# Designing a minibinder against a Nocardia phosphopantetheinyl transferase

The surface covered by the binder was a patch of helices, loops and strands bearing arginines, aromatic rings and polar groups. It belonged to a 4'-phosphopantetheinyl transferase family protein from Nocardia salmonicida, and the binder was a 92-residue miniprotein. All structures and binding outcomes here were computed, and none was measured.

Target sequence: MRVTVAQRRAADGEASSAVRRILRRHADFHGITDRDEVLNQPSGAPYCTLSEAHISLSHDEDWVAAATSTAPVGVDIQHAINVSPRFIRRLGCISTTEAAASWCVREAIAKVRGKGLSDAPWRYDLNINQPHGQFQEVFWLCVPLRNTTFLAAASTRPCVLVLQEVPDDDIRSADTHIPGPDHQRSPRPCRLDPL

Starting binder: MSDDDDVDVPPDMFQVAPDRFVFQLPDGRTAYVIIRGGRVEVYRTDHRTADAAIMDGGLIDPDEYGEPITEPDADTQAKVDALVAAVRAARA

Computed backbone of the complex, before any changes:
């Protein structure tokens, strides 16, 4: 699994443009080509029209993330703000920060499992006191970003390494090879809503 | 939020507020359900909007409810009926 994260500036335009730019930097690793279109399934799950790569997209505020893999993958960004006492209690957490991190991981896992809310992610038996773990067949990690924001990534493959990127177009993968292709912009907007 | 408002909803459903509930639709979108004043309203809500409401316990702006579901399919109707029964049981 390869995960890339970036903090976009207001001048970067829409979040969809930033996410597509991230996917272009991944093109050489998972068979994603310049001709690929990223569409959404009715569930909201993104997919590539020509590539067999698994993709997951997320954004929150000025943060954007993309994950690609040969196996099912999920990525989520979550800002620890506006977390209700009911939600904190339901997750068995004691703070807004803990609940946001827990939900970030649960969302990433739910994307891998592909069942959305039917999987009842609030009921997952998770311990987020460690920065990584496993829920059933799903390996996960959680990395703090700036400003009480979390990045979670999950896959059916173990050993996920995430590089936390500095803002602007300086995006790097946590993988051994970072191609950095400067291809043309995505020709079509796509819906960026995660599952 | 008061525990008196809590409803023991079915395991695949979530209570976001005292009178607001969510569950998964067959097409993968989210049903946003409002049960108040003896009325039941069901909307096909965008995934991101529903996810934010789950976390913040907030009321979705009416402009963001999504499309009303006035003639639900059998699976959706069964979920709504189970939810209504759970609400009645909690507030009897």
């Amino acid at each position: 699994m390869r995960v890339t994260v970036a903090q976009r500036r207001a001048a970067d335009g829409e979040a969809s443009s930033a996410v597509r730019r991230i996917l272009r930097r991944h093109a050489d690793f998972h068979g994603i080509t310049d001709r690929d279109e990223v569409l959404n399934q009715p569930s909201g799950a993104p997919y590539c029209t020509l590539s067999e790569a698994h993709i997951s997209l997320s954004h929150d505020e000025d943060w954007v993330a993309a994950a690609t893999s040969t196996a099912p993958v999920g990525v989520d960004i979550q800002h620890a703000i506006n977390v209700s006492p009911r939600f904190i209690r339901r997750l068995g957490c004691i703070s807004t920060t803990e609940a946001a991190a827990s939900w970030c991981v649960r969302e990433a896992i739910a994307k891998v499992r592909g069942k959305g809310l039917s999987d009842a992610p609030w009921r997952y038996d998770l311990n987020i006191n460690q920065p990584h773990g496993q829920f059933q067949e799903v390996f996960w990690l959680c990395v703090p970003l700036r400003n009480t924001t979390f990045l979670a990534a999950a896959s059916t493959r173990p050993c996920v390494l995430v590089l936390q990127e500095v803002p602007d177009d300086d995006i790097r993968s946590a993988d051994t090879h970072i191609p950095g292709p400067d291809h043309q912009r995505s020709p079509r907007p796509c819906r960026l809503d995660p599952l | 939020m008061s525990d008196d408002d809590d409803v023991d909803v079915p395991p695949d459903m979530f209570q976001v507020a005292p009178d607001r509930f969510v569950f998964q639709l067959p097409d993968g979108r989210t049903a946003y359900v409002i049960i108040r004043g003896g009325r039941v309203e069901v909307y096909r809500t965008d995934h991101r909007t529903a996810d934010a409401a789950i976390m913040d316990g907030g009321l979705i702006d009416p402009d963001e409810y999504g499309e009303p579901i006035t003639e639900p399919d059998a699976d959706t109707q069964a979920k709504v009926d189970a939810l209504v029964a759970a609400v009645r049981a909690a507030r009897a």

At the start, the binder's Phe14, Ile54 and Met55 gathered around the target's Phe87, while binder Asp6 paired with target Arg86 and Arg89. Each mutant was made from the best design so far and compared with it. Edits always refer to the binder.

Mutant 1. Val16Thr with Asp51Asn gave a likely better binder than the starting design. In the binder's first helix, Asp51 had sat near the like charge of target Glu107. Neutral Asn51 instead hydrogen-bonded to target Gln78 and Trp103, and binder His47 gained a bond to Glu107. Residue 16 only grazed target Arg86 in either form, so relief of repulsion seemed the likelier cause. Both edits were carried forward.

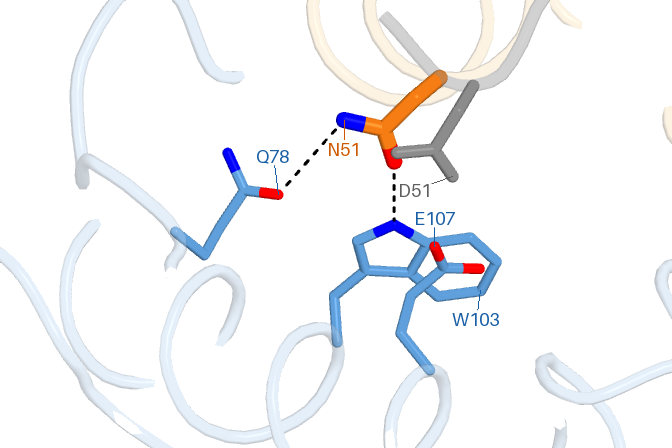
Asp51Asn beside target Gln78, Trp103 and Glu107, with the old side chain gray, the new one orange and target residues blue. In every panel, a dashed line is a polar contact in that particular model; the text goes by what most predictions agree on, which may be fewer bonds.

Mutant 2. For Phe14Ile with Asp56His, much weaker binding was computed. On the first strand, Phe14 had rested against target Phe87, Arg90 and Trp122; the shorter isoleucine missed Arg90. The binder shifted, His56 moved from target Asn82 to His79 and Ile81, and the backbone bond between binder Met55 and target Ser84 broke.

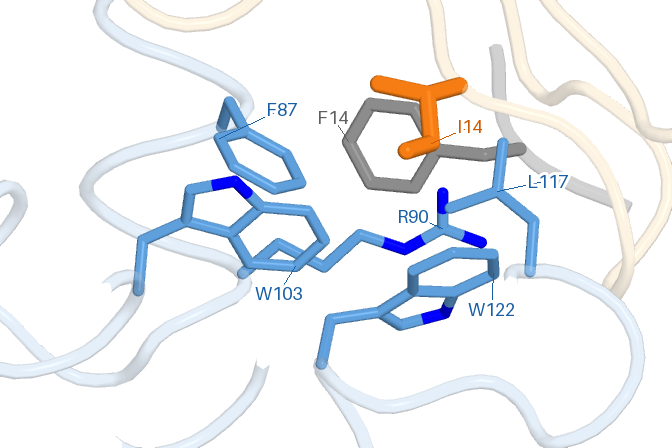
Phe14Ile with target Phe87, Arg90 and Trp122.

Mutant 3. Once Gln15Trp and Asp56Leu were introduced, the predicted interaction weakened sharply. Trp15 lay against target Arg90, and Leu56 still touched target Asn82, but binder Asp6 lost its salt bridge to Arg86 and binder Gln24 a hydrogen bond to Ser118. The added hydrophobic bulk apparently did not repay these polar losses.

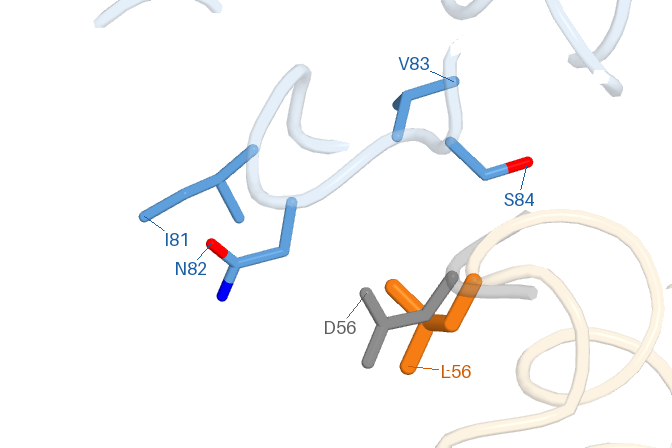
Asp56Leu with target Ile81, Asn82, Val83 and Ser84.

Mutant 4. The mutant carrying Phe14Ser and Gln24Leu was modelled as by far the weaker binder. Gln24, on the second strand, had hydrogen-bonded to target Leu117 and Ser118, which a leucine side chain cannot do. In a different pose, Leu24 met target Lys115, and little Ser14 left Phe87 and Arg90 for the region around Ser118.

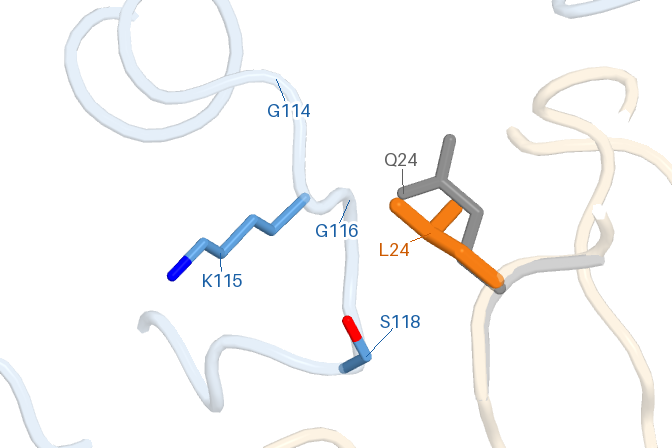
Gln24Leu near target Lys115, Gly116 and Ser118, with the old binder laid onto the new pose.

Mutant 5. Asp6Arg with Gln15Val likely made a much poorer binder. Val15 gained contact with target Arg86, but the loop residue Asp6 had formed salt bridges to Arg86 and Arg89, and Arg6 found no lasting partner. A positive charge probably suited this arginine cluster badly.

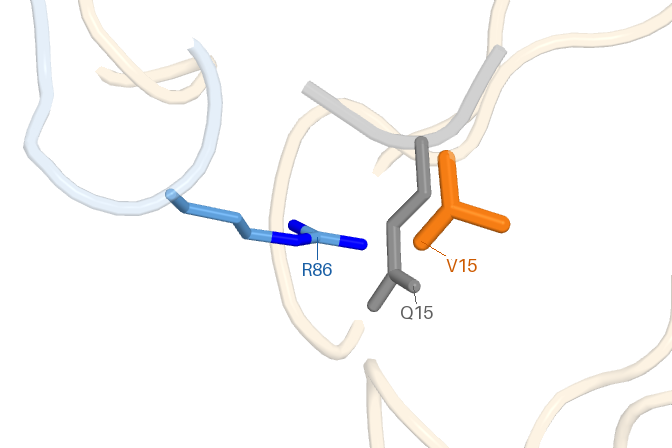
Gln15Val beside target Arg86.

Mutant 6. Computed binding was essentially unaltered by Ser2Ala, Asp12Ser, Met13Phe and Met55Arg. The first three lay in loops at the fringe of the interface. Arg55 kept methionine's packing on target Phe87 and Trp103, and traded contact with Ala100 for hydrogen bonds to Gln78 and the backbone of His79 and Ile81. Its long stem seemed a fair substitute, but the mutant was not kept.

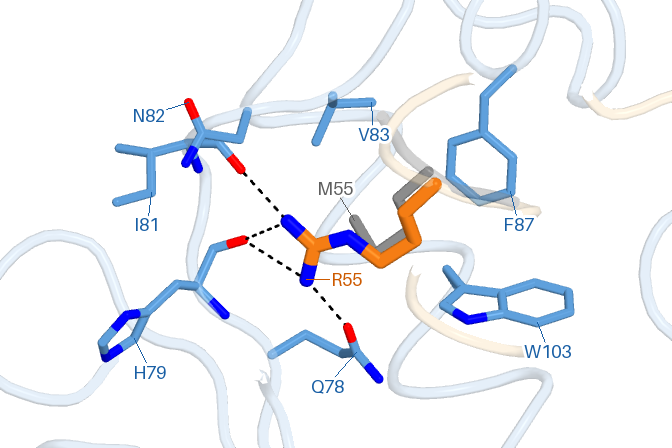
Met55Arg among target Gln78, His79, Ile81, Phe87 and Trp103.

Mutant 7. With Phe14Val and Thr76Val, the modelled interaction became far weaker. Residue 76 had no steady contact with the target before or after. Val14, like isoleucine, reached target Phe87 and Trp122 but not Arg90, suggesting that this position needed a longer side chain.

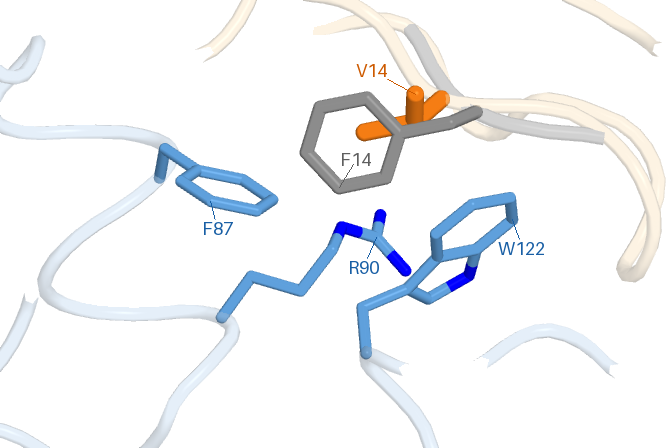
Phe14Val with target Phe87, Arg90 and Trp122.

Mutant 8. The Asp6Thr, Val22Arg mutant was predicted to be much the weaker binder. It could not be placed reliably on the target, so its contacts were unknown. Threonine lacked the charge that had engaged target Arg86 and Arg89, and residue 22 had been a small hydrophobe near target Leu117; either edit could have been responsible.

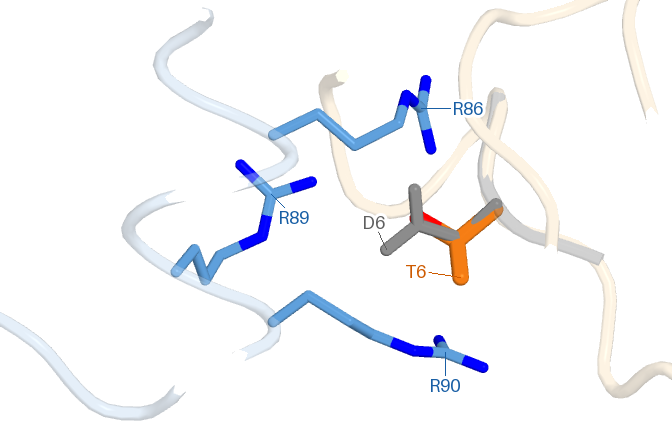
Asp6Thr near target Arg86, Arg89 and Arg90, with the mutant laid onto the earlier pose.

Mutant 9. Asp56His with Ile60Pro produced a likely better binder. His56 preserved the packing on target Asn82 and added a hydrogen bond to its backbone, while loop residue 60 stayed clear of the target. Histidine's success here suggested that mutant 2 had suffered mainly from Phe14Ile. Both edits were retained.

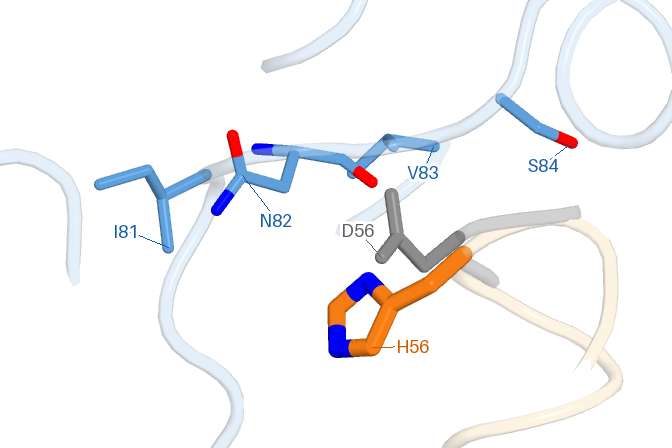
Asp56His with target Ile81, Asn82, Val83 and Ser84.

Mutant 10. For Asp3Asn, Asp6Asn, Asp12Glu and Gln24Leu together, the computation gave weaker binding. Residues 3 and 12 were peripheral. Asn6 made a hydrogen bond to target Arg86 in place of salt bridges to Arg86, Arg89 and Arg90, and Leu24 forfeited the bonds to target Leu117 and Ser118. Both losses plausibly contributed.

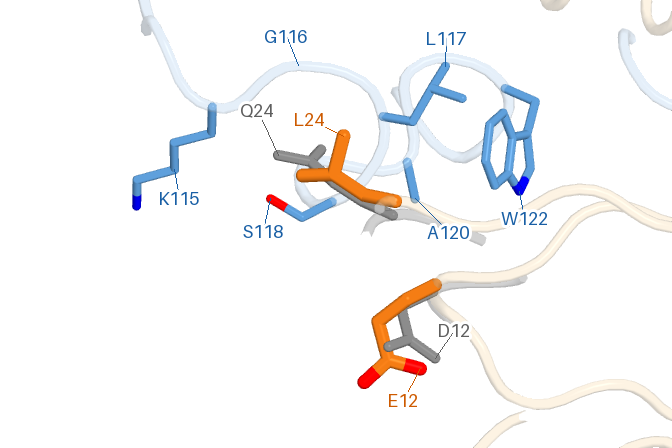
Gln24Leu and Asp12Glu near target Lys115, Leu117, Ser118 and Trp122.

Mutant 11. After Phe14Met, Thr16Val, Thr30Val and Gly38Asp were introduced, the predicted interaction strengthened. Long, flexible Met14 maintained contact with target Phe87, Arg90 and Trp122, so an aromatic ring was evidently dispensable. Val30, on the third strand, offered target Leu117 a more hydrophobic partner, and binder Pro11 gained a backbone bond to target Arg123. Residues 16 and 38 made little or no contact. No single edit could be credited, and all four were carried forward.

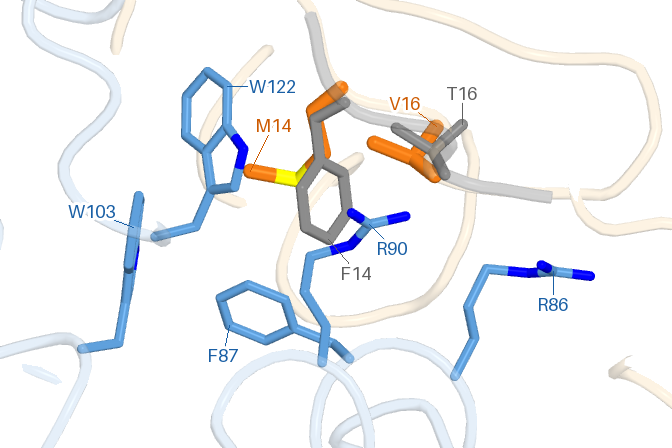
Phe14Met and Thr16Val with target Arg86, Phe87, Arg90 and Trp122.

Mutant 12. Bearing Asp46Met and Asn51Ala, this mutant was the weaker binder in the model. Residue 46 made no steady contact in either form. Ala51 could not hydrogen-bond to target Gln78 and Trp103, and binder His47 let go of Glu107. Asparagine thus appeared to contribute more than the mere absence of charge.

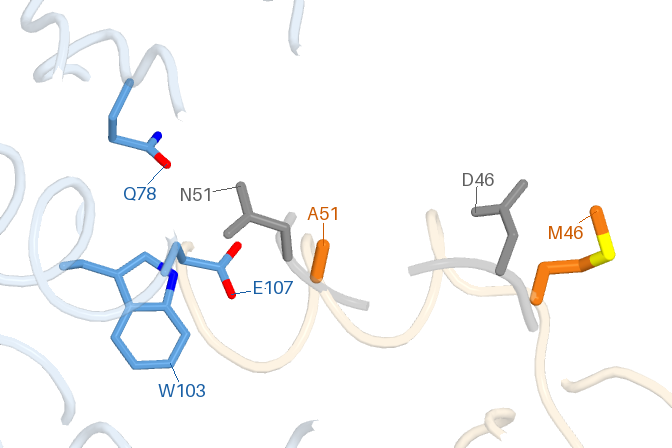
Asn51Ala and Asp46Met with target Gln78, Trp103 and Glu107.

Mutant 13. Asp12Glu, Val16Thr, Pro18Ala and Asn51Asp yielded a likely far poorer binder. The pose shifted, and none of the four residues held a steady contact. Only Asn51 had been firmly engaged, so restoring a negative charge near target Glu107, at the expense of the bonds to Gln78 and Trp103, was the most plausible cause.

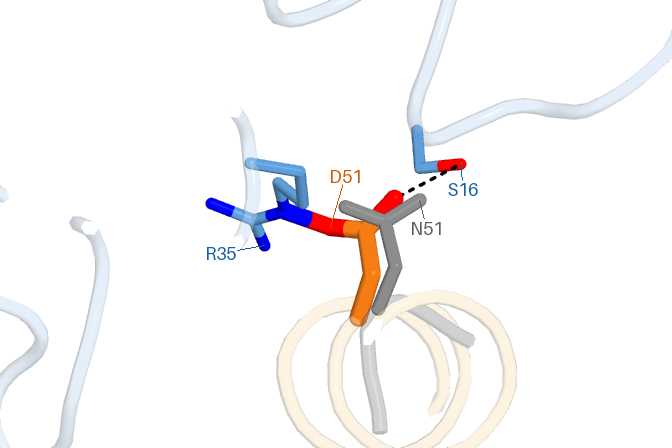
Asn51Asp with target Ser16 and Arg35, the old binder being laid onto the new pose.

Mutant 14. Binding computed for Val9Ile, Met13Leu, Gln24Asn and His47Phe was much weaker. Residues 9 and 13 were marginal. The shorter Asn24 kept the bond to target Leu117 but no longer lay against Gly116 and Ser118. Phe47, unable to hydrogen-bond to target Glu107, leaned on Leu195 instead. Either loss may have mattered.

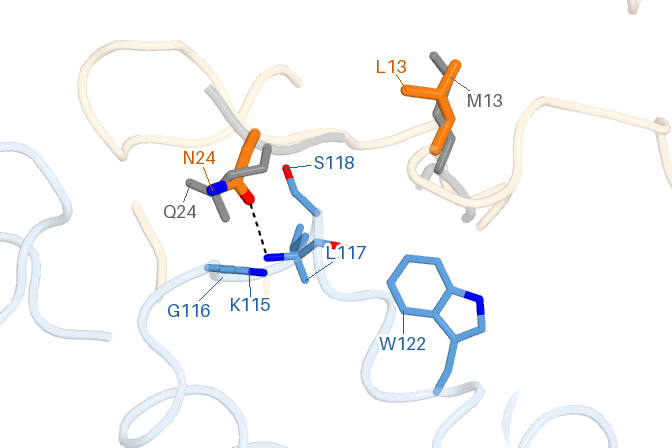
Gln24Asn and Met13Leu near target Gly116, Leu117, Ser118 and Trp122.

Mutant 15. When His47Lys and Met55His were introduced, the predicted interaction weakened. Lys47 formed a salt bridge with target Glu107 but approached the like charge of Lys111. His55 bonded to target Gln78 and still met Phe87 and Trp103, though not Ala100. Because Arg55 had also lost Ala100 without evident cost, that loss alone was an unlikely explanation.

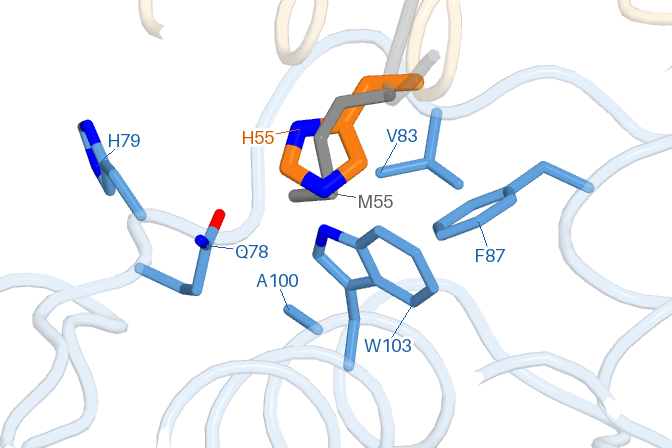
Met55His among target Gln78, Phe87, Ala100 and Trp103.

Mutant 16. The Met14Pro, Gln24His mutant was expected to bind far more weakly. Proline, which fits strands poorly, touched only target Trp122, abandoning Phe87 and Arg90. His24 lay against target Gly116 and Leu117 without glutamine's hydrogen bond, and binder Pro11 lost its bond to Arg123.

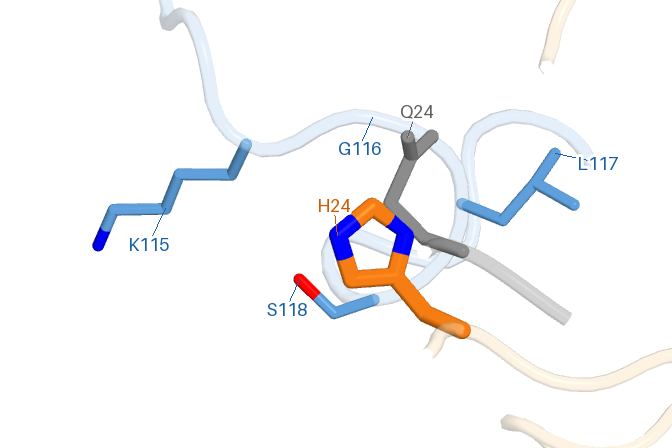
Gln24His with target Gly116, Leu117 and Ser118.

Mutant 17. His47Lys with Arg48Asp was likely on par with the best design so far. Lys47 lost the bond to target Glu107 and again lay near Lys111, while Asp48 gained a hydrogen bond to target His59. These changes may have cancelled, and neither edit was kept.

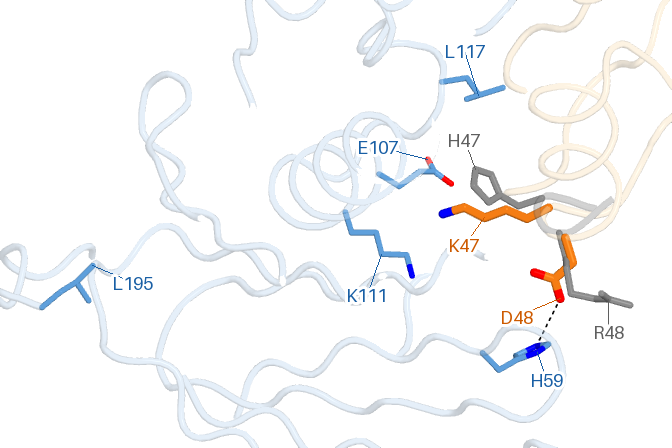
His47Lys and Arg48Asp with target His59, Glu107 and Lys111.

The best design overall was mutant 11, which carried Phe14Met, Thr30Val, Gly38Asp, Asp51Asn, Asp56His and Ile60Pro. Its interface was modelled with confidence, and it was predicted to bind far better than the starting design.

Final binder: MSDDDDVDVPPDMMQVAPDRFVFQLPDGRVAYVIIRGDRVEVYRTDHRTANAAIMHGGLPDPDEYGEPITEPDADTQAKVDALVAAVRAARA

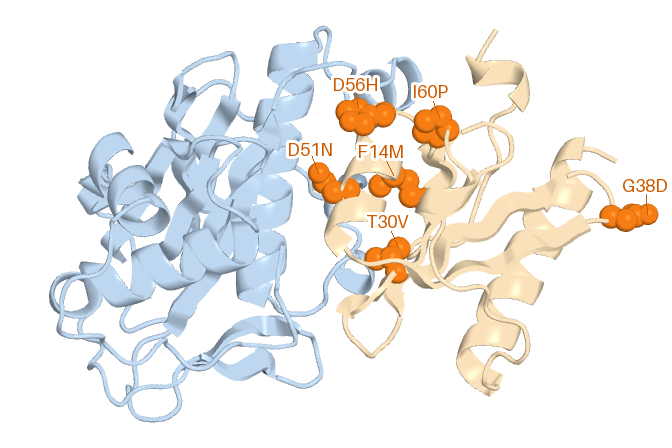
The final complex, with the target pale blue, the binder pale orange and side chains that differ from the start as orange spheres.

The predictions favored a hydrophobic center with well-matched polar edges. Binder position 14 called for methionine or phenylalanine, long enough to span target Phe87, Arg90 and Trp122. Ile54 and Met55 covered target Phe87 and Trp103, with arginine tolerated at 55, and Val30 met target Leu117. Around these, the favored binder residues were Asp6 against the target's arginines, Gln24 along Gly116 to Ser118, Asn51 at Gln78 and Trp103, His47 beside Glu107, and His56 at Asn82. Although edits were never tested singly, the predictions argued against short side chains or proline at 14, removing the negative charge at 6, replacing Gln24, and placing alanine or an acid at 51.